The target is the ribonuclease VapC from Methanomicrobia. Its binding site is a mostly helical surface, where hydrophobic side chains lie among charged ones beside a short strand, and the binder is an antibody Fv. All structures and outcomes here are a model's predictions, and none comes from an experiment.

Target sequence: MPVFDTSFIVDLLRGKPEAHQKLAEMEAEGVSFSTTEINVLELYRGAYLSRKTHQNLEEIKKLLECFQVWELEESVYEVFASLSASLLSKGRAIGAFDELIAAIVLCYDEKIVTRDNHFKEVPELEVIGY

Starting Fv: VH: QVQLQESGPGLVKPSETLSLTCTVSGFSVTEYQVHWVRQAPGKGLEWLGVIFVGIILGYNTPFTSRLTISVDTSKNQFSLKLSSVTAADTAVYYCARSDSRYFDHWGQGTLVTVSS VL: EIVLTQSPDFQSVTPKEKVTITCRASQSIGNNLHWYQQKPDQSPKLLIKHASTLESGIPSRFSGSGSGTDFTLTINSLEAEDAATYYCQQLRGGPVTFGQGTKLEIK

Modelled complex:
Amino acid sequence: MPVFDTSFIVDLLRGKPEAHQKLAEMEAEGVSFSTTEINVLELYRGAYLSRKTHQNLEEIKKLLECFQVWELEESVYEVFASLSASLLSKGRAIGAFDELIAAIVLCYDEKIVTRDNHFKEVPELEVIGY
Amino acid sequence: QVQLQESGPGLVKPSETLSLTCTVSGFSVTEYQVHWVRQAPGKGLEWLGVIFVGIILGYNTPFTSRLTISVDTSKNQFSLKLSSVTAADTAVYYCARSDSRYFDHWGQGTLVTVSS
Amino acid sequence: EIVLTQSPDFQSVTPKEKVTITCRASQSIGNNLHWYQQKPDQSPKLLIKHASTLESGIPSRFSGSGSGTDFTLTINSLEAEDAATYYCQQLRGGPVTFGQGTKLEIK
Repeated sequence: MPVFDTSFIVDLLRGKPEAHQKLAEMEAEGVSFSTTEINVLELYRGAYLSRKTHQNLEEIKKLLECFQVWELEESVYEVFASLSASLLSKGRAIGAFDELIAAIVLCYDEKIVTRDNHFKEVPELEVIGY
Repeated sequence: QVQLQESGPGLVKPSETLSLTCTVSGFSVTEYQVHWVRQAPGKGLEWLGVIFVGIILGYNTPFTSRLTISVDTSKNQFSLKLSSVTAADTAVYYCARSDSRYFDHWGQGTLVTVSS
Repeated sequence: EIVLTQSPDFQSVTPKEKVTITCRASQSIGNNLHWYQQKPDQSPKLLIKHASTLESGIPSRFSGSGSGTDFTLTINSLEAEDAATYYCQQLRGGPVTFGQGTKLEIK
């Protein structure tokens, strides 16, 4: 179940051709969709930063009703801490939210769909670009 | 007043494509998820798929190779196409609007019979 | 995929009696369980949303309870017009599923 990063979900909602083409490819393969609780928080924050907060929030809520949302379970704590500390010590930190997202994706042994190249700094994480 | 209305041919030959239209009023096609659900005679409800804001959010797994759902925002219409039909696809076809994970409004349904 | 199993498949009931219909989910769905009534040759009609919330315009003799995996639809003091097939439905994430239905007849 590929994990949709915030950038991919936003690009889908904005009608970006590259995102819709990637989605169509994944649908043809019969895959189910997921995201993480951290991505949900980012999407909600984005709605509150917009001029149309209620409209955008309702759209996000309805979209996510059909997604599996991976939770920040206790099993993620040490994966995140190890990853974040390792990246920081190497001067390759990608930000706490992205590191949390990466840790969740690694814990579920999944792939992330994103346009953000920062995720390529995470060892063992499979990144699907579009 | 929210309304959904299915339309299309009542008879389709085996191996051909079943095409249906759902015309809606009382809400914009961009405001709510619209689902397609069918019911074979004497049987239960079977979910087919869902579309929201022009994004297909899923198909029921047995239908992924045969089913296409689309929207025409200028006509306030949803469409369903099911290819390579057999007698097993004979059913009443419904379109339904979801709100907060439940279906609050249904169309009247249209019977499609697959027969030679 | 989340399987919903209803019980019983069929029940014949005397008017004014209490009727209980159950729905069991194959995994936890929180309160994401909804109940519908379908009369012959009609579309399904929403009765109960989110396990226990009565839809506007539905008689108060209908009630719902449960959470997680075990849910119940109750009809207190059954009326003749309640003869119908009843379905539970979930949408938590992934594909929508329905229970197989419970047909209710009046003696």

Numbering runs sequentially along each chain, not by an antibody scheme. Antibody residues are marked heavy or light, and the rest belong to VapC. Each mutant is built on the template, meaning the best design so far.

The first mutant changes heavy phenylalanine 52 to glutamine and light glycine 93 to proline. The CDR-H2 phenylalanine lies against VapC's Glu59, Lys62 and Leu63, while the CDR-L3 glycine grazes Glu65, Cys66 and Phe67. This is a far poorer predicted binder, with no reliable placement on the target. Lost aromatic packing or a stiffened loop could be responsible.

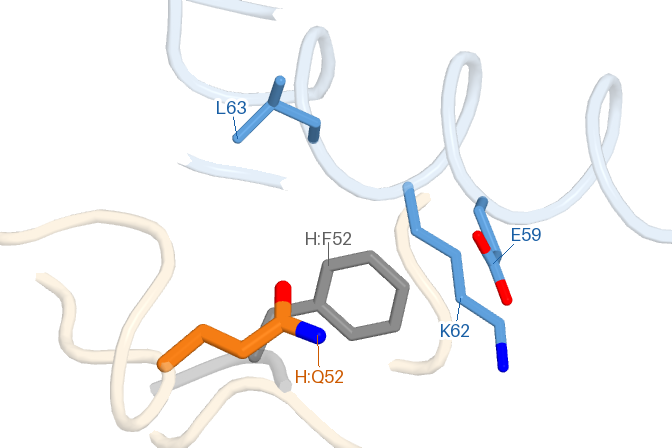
Heavy phenylalanine 52 (gray) to glutamine (orange), with VapC's Glu59, Lys62 and Leu63 in blue. Each close-up shows one of several predicted models, with close polar atoms joined by dashes; only those that persist from model to model count as bonds in the text.

Heavy leucine 57 to isoleucine alters a CDR-H2 residue resting on Leu63 and Cys66. A far poorer predicted binder results, and its pose is uncertain. The two side chains are isomers, so shape probably matters: isoleucine branches closer to the backbone.

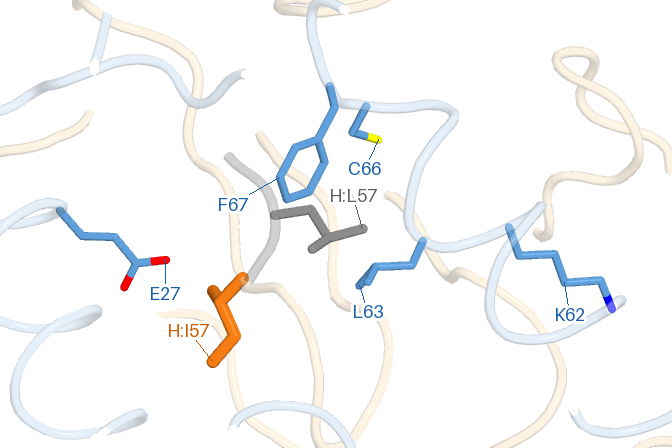
Heavy leucine 57 to isoleucine, overlaid on the template's pose near VapC's Leu63 and Cys66.

Next, heavy tyrosine 32 to lysine accompanies heavy phenylalanine 52 to arginine. Both rings touch Lys62, the tyrosine from CDR-H1. The mutant is a much poorer predicted binder and cannot be placed confidently. Trading two rings for positive charges beside a lysine plausibly replaces packing with repulsion.

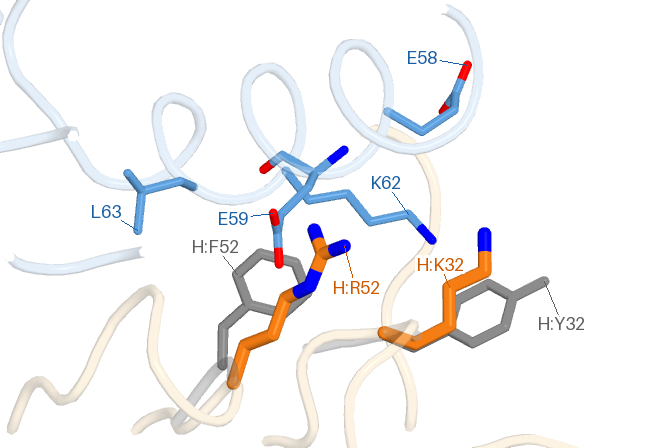
Heavy tyrosine 32 to lysine and phenylalanine 52 to arginine, overlaid near VapC's Glu59, Lys62 and Leu63.

Heavy tyrosine 32 to glutamine is paired with heavy glutamine 33 to phenylalanine. The tyrosine leans on Lys62, and the original glutamine hydrogen-bonds to that residue's backbone. Together the edits give a far poorer predicted binder with no dependable pose. Phenylalanine's side chain cannot make that bond, though either edit may contribute.

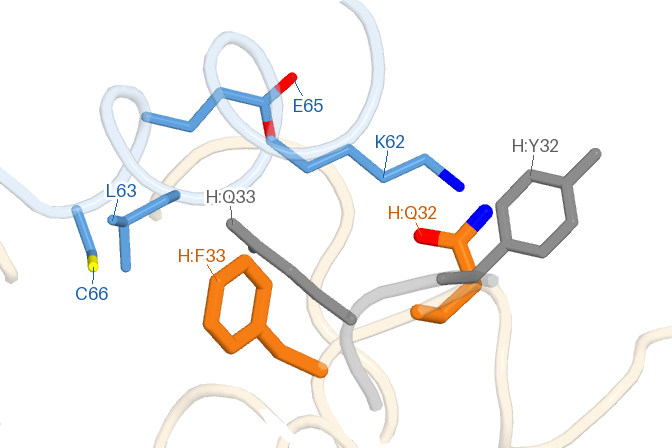
Heavy tyrosine 32 to glutamine and glutamine 33 to phenylalanine, with VapC's Lys62, Glu65 and Cys66.

Heavy leucine 57 to tyrosine and light glycine 93 to alanine enlarge two residues around Cys66, which the leucine presses on and the glycine skims. The predicted binder is far poorer, its position unresolved. Tyrosine may be too bulky, but the alanine's effect cannot be separated.

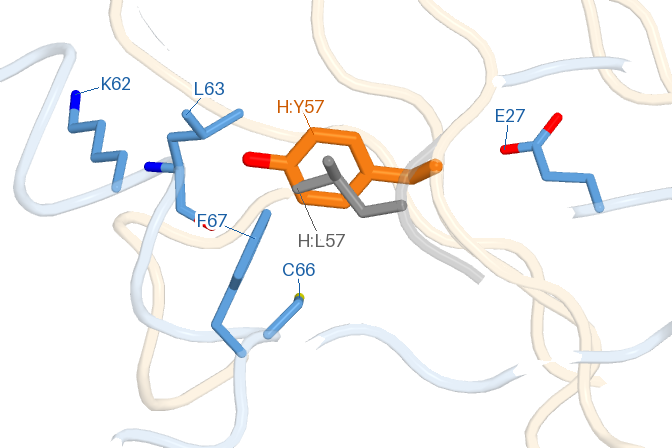
Heavy leucine 57 to tyrosine, overlaid near VapC's Leu63 and Cys66.

In CDR-H3, heavy arginine 101 to histidine replaces a side chain that lies along Glu65 and hydrogen-bonds to its backbone. This makes a much poorer predicted binder, without a trustworthy pose. Histidine, shorter and mostly neutral, probably cannot reproduce arginine's reach.

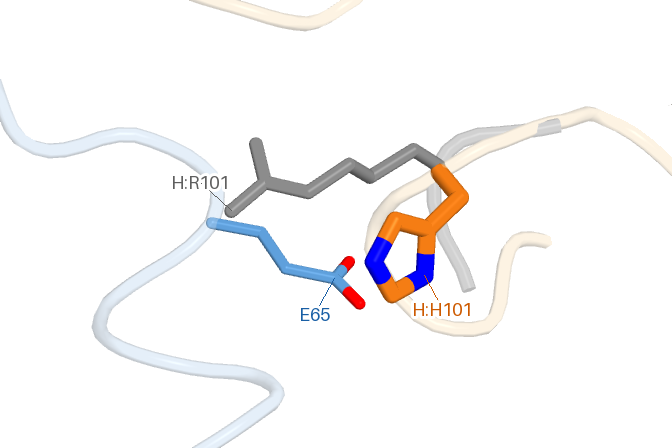
Heavy arginine 101 to histidine, overlaid beside VapC's Glu65.

Heavy glutamine 33 to histidine exchanges the partner of the Lys62 backbone for another polar residue. The outcome is a far poorer predicted binder whose contacts cannot be read with confidence. A rigid ring may fit this spot less easily than a flexible amide.

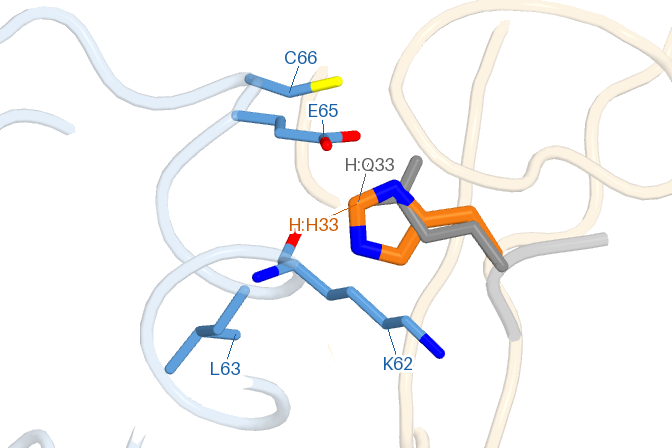
Heavy glutamine 33 to histidine, with VapC's Lys62, Glu65 and Cys66.

Heavy valine 53 to leucine lengthens a CDR-H2 side chain that sits against Glu59. The mutant is a better predicted binder and becomes the template. Leucine meets the same glutamate, so the contacts offer no clear explanation for the gain.

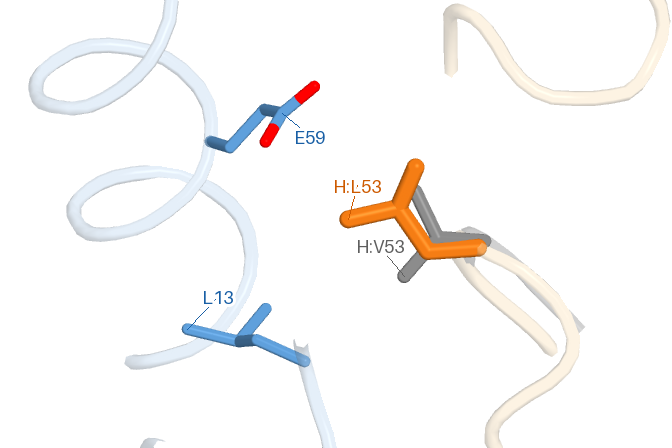
Heavy valine 53 to leucine, with VapC's Leu13 and Glu59.

On this template, heavy leucine 57 to isoleucine joins light glycine 93 to proline. The leucine covers Leu63 and Cys66, and the glycine brushes Glu65 through Gln68. The pair yields a far poorer predicted binder with no settled pose. Isoleucine was costly alone, so this says little about proline.

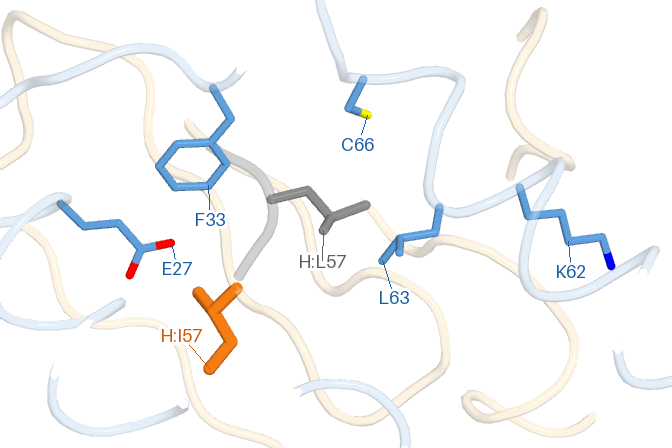
Heavy leucine 57 to isoleucine, overlaid near VapC's Phe33, Leu63 and Cys66.

Heavy valine 50 to phenylalanine comes with heavy arginine 101 to lysine. The CDR-H2 valine only just reaches Cys66 in this template, while the arginine holds Glu65. As a predicted binder the mutant is far poorer, and its placement is unreliable. The ring may crowd the interface, or lysine may keep the charge without arginine's hydrogen-bonding geometry.

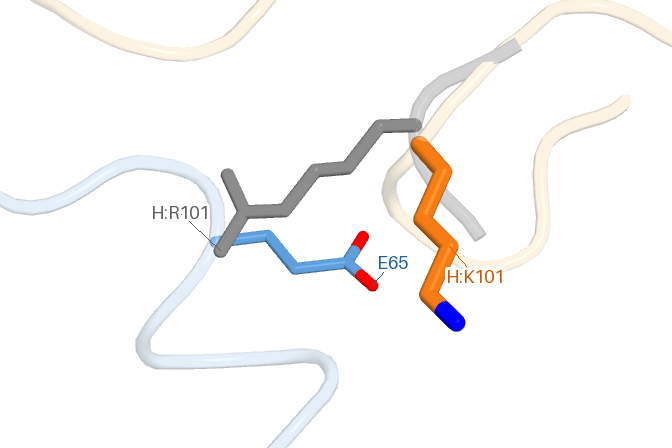
Heavy arginine 101 to lysine, overlaid beside VapC's Glu65.

Another mutant combines heavy leucine 57 to isoleucine with light glycine 94 to arginine. Both original residues meet Cys66, the leucine by packing and the glycine by a hydrogen bond between backbones. It is a much poorer predicted binder, lacking a clear pose. Isoleucine could account for this, although arginine might also distort CDR-L3.

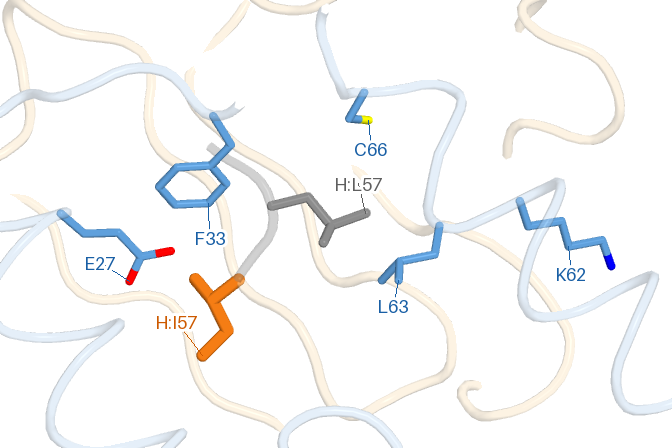
Heavy leucine 57 to isoleucine, overlaid among VapC's Glu27, Leu63 and Cys66.

Heavy glutamine 33 to histidine now goes with light arginine 92 to valine. Here the glutamine bonds to Glu65 as well as the Lys62 backbone, and the arginine lightly touches Glu65 and Phe67. The result is a poorer predicted binder. Histidine keeps the backbone bond and rests against Lys62 and Cys66, valine makes no lasting contact, and heavy Tyr59 reaches Glu27. However, Glu65 loses its bonds to heavy residues 33 and 101 and has the like-charged heavy Asp99 nearby, which probably outweighs the added packing.

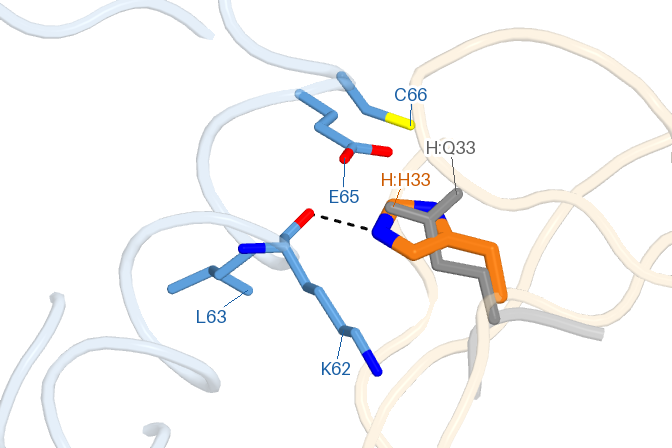
Heavy glutamine 33 to histidine, with VapC's Lys62, Glu65 and Cys66.

Heavy serine 100 to asparagine and heavy arginine 101 to alanine both face Glu65, which the serine grazes and the arginine grips. They produce a far poorer predicted binder with no credible pose. Losing the arginine's packing and hydrogen bond is a likely cause, though asparagine is untested alone.

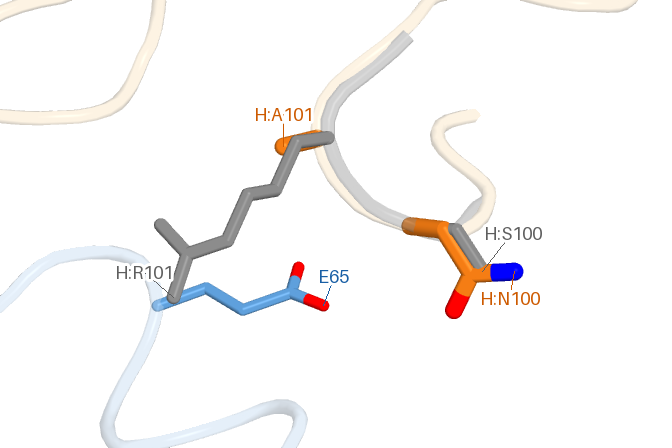
Heavy serine 100 to asparagine and arginine 101 to alanine, overlaid beside VapC's Glu65.

Heavy glutamate 31 to tyrosine changes a CDR-H1 residue that bonds to Lys62 through its own backbone. The mutant is a comparable predicted binder, and the template stays. Tyrosine preserves the bond, presumably because it requires no particular side chain.

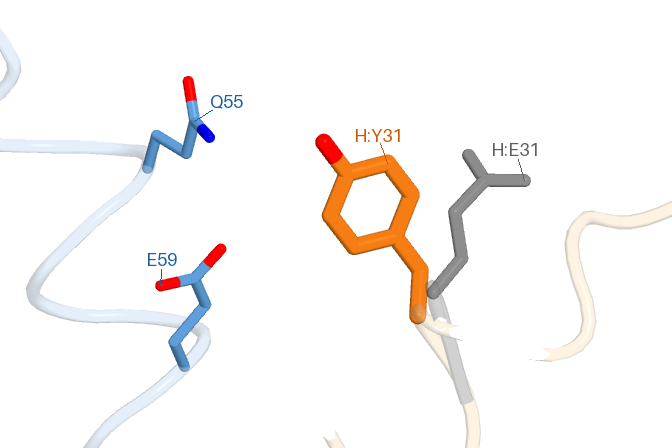
Heavy glutamate 31 to tyrosine, with VapC's Gln55 and Glu59.

Heavy glutamate 31 to aspartate and heavy isoleucine 56 to valine trim residues that contact Lys62 and Glu27, respectively. A better predicted binder emerges, and both edits enter the template. Those contacts persist, while heavy Tyr59 settles against Glu27 and light Gly93 forms a backbone-to-backbone hydrogen bond with Glu65. Smaller side chains may let the loops seat more closely, but neither edit can be credited alone.

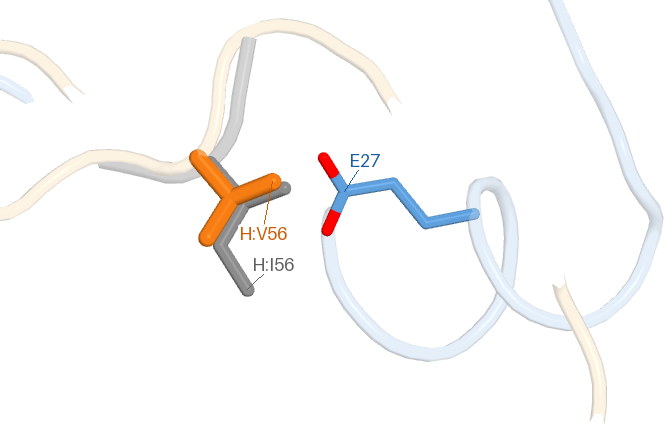
Heavy isoleucine 56 to valine, with VapC's Glu27.

Heavy leucine 53 to histidine puts a polar ring where leucine leans on Glu59. The predicted binder is about as good as the template, which keeps leucine. Histidine lies against Leu13 and hydrogen-bonds to its backbone and to Glu59. These bonds may merely repay the cost of stripping water from polar groups.

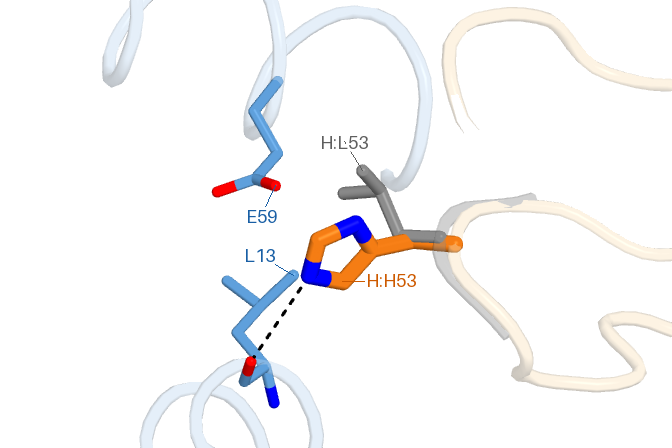
Heavy leucine 53 to histidine, with VapC's Leu13 and Glu59.

Heavy leucine 53 to valine is combined with light glycine 30 to tyrosine. The leucine touches Glu59, whereas the CDR-L1 glycine has no consistent partner. This mutant is a better predicted binder and takes over as template. Valine skims Leu13 and Glu59, tyrosine brushes Glu71, and light Arg92 gains a hydrogen bond to Gln68 as light Gly93 loses its bond to Glu65. Since leucine outperformed valine earlier, the tyrosine may help by shifting the light chain, though no mutant isolates it.

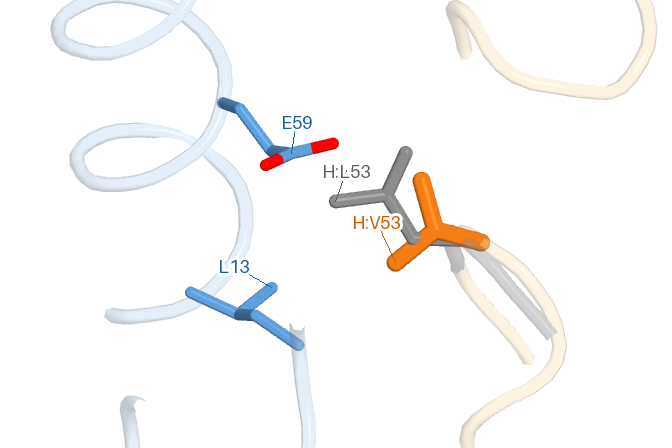
Heavy leucine 53 to valine, with VapC's Leu13 and Glu59.

That mutant is the best overall, a far better predicted binder than the start, with a confidently modelled interface. It carries heavy Asp31, heavy Val56 and light Tyr30, with heavy position 53 back at valine.

Final Fv: VH: QVQLQESGPGLVKPSETLSLTCTVSGFSVTDYQVHWVRQAPGKGLEWLGVIFVGIVLGYNTPFTSRLTISVDTSKNQFSLKLSSVTAADTAVYYCARSDSRYFDHWGQGTLVTVSS VL: EIVLTQSPDFQSVTPKEKVTITCRASQSIYNNLHWYQQKPDQSPKLLIKHASTLESGIPSRFSGSGSGTDFTLTINSLEAEDAATYYCQQLRGGPVTFGQGTKLEIK

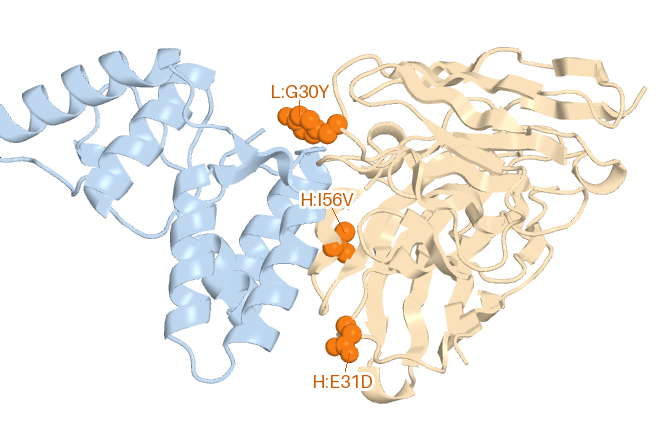
The final complex, with VapC pale blue, the Fv pale orange and side chains that differ from the start as orange spheres.

Against VapC, the predictions favor a hydrophobic CDR-H2: aromatic heavy Phe52 over Glu59, Lys62 and Leu63, heavy Leu57 on Leu63 and Cys66, heavy Val50 on Cys66, and heavy Ile55 on Leu12 and Leu13. Around it they favor hydrogen bonds to the target's backbone, from the amide of heavy Gln33 to Lys62, the long heavy Arg101 to Glu65, and the main chain of light Gly94 to Cys66.

There is more freedom at heavy positions 31 and 53, and the preferred combination includes a small heavy Val56 beside Glu27 and a tyrosine at light position 30. The predictions argue against reshaping heavy Leu57, shortening heavy Arg101 or putting a ring at heavy position 33. On the evidence of paired edits only, they also disfavor polar or charged replacements for heavy Tyr32 and Phe52.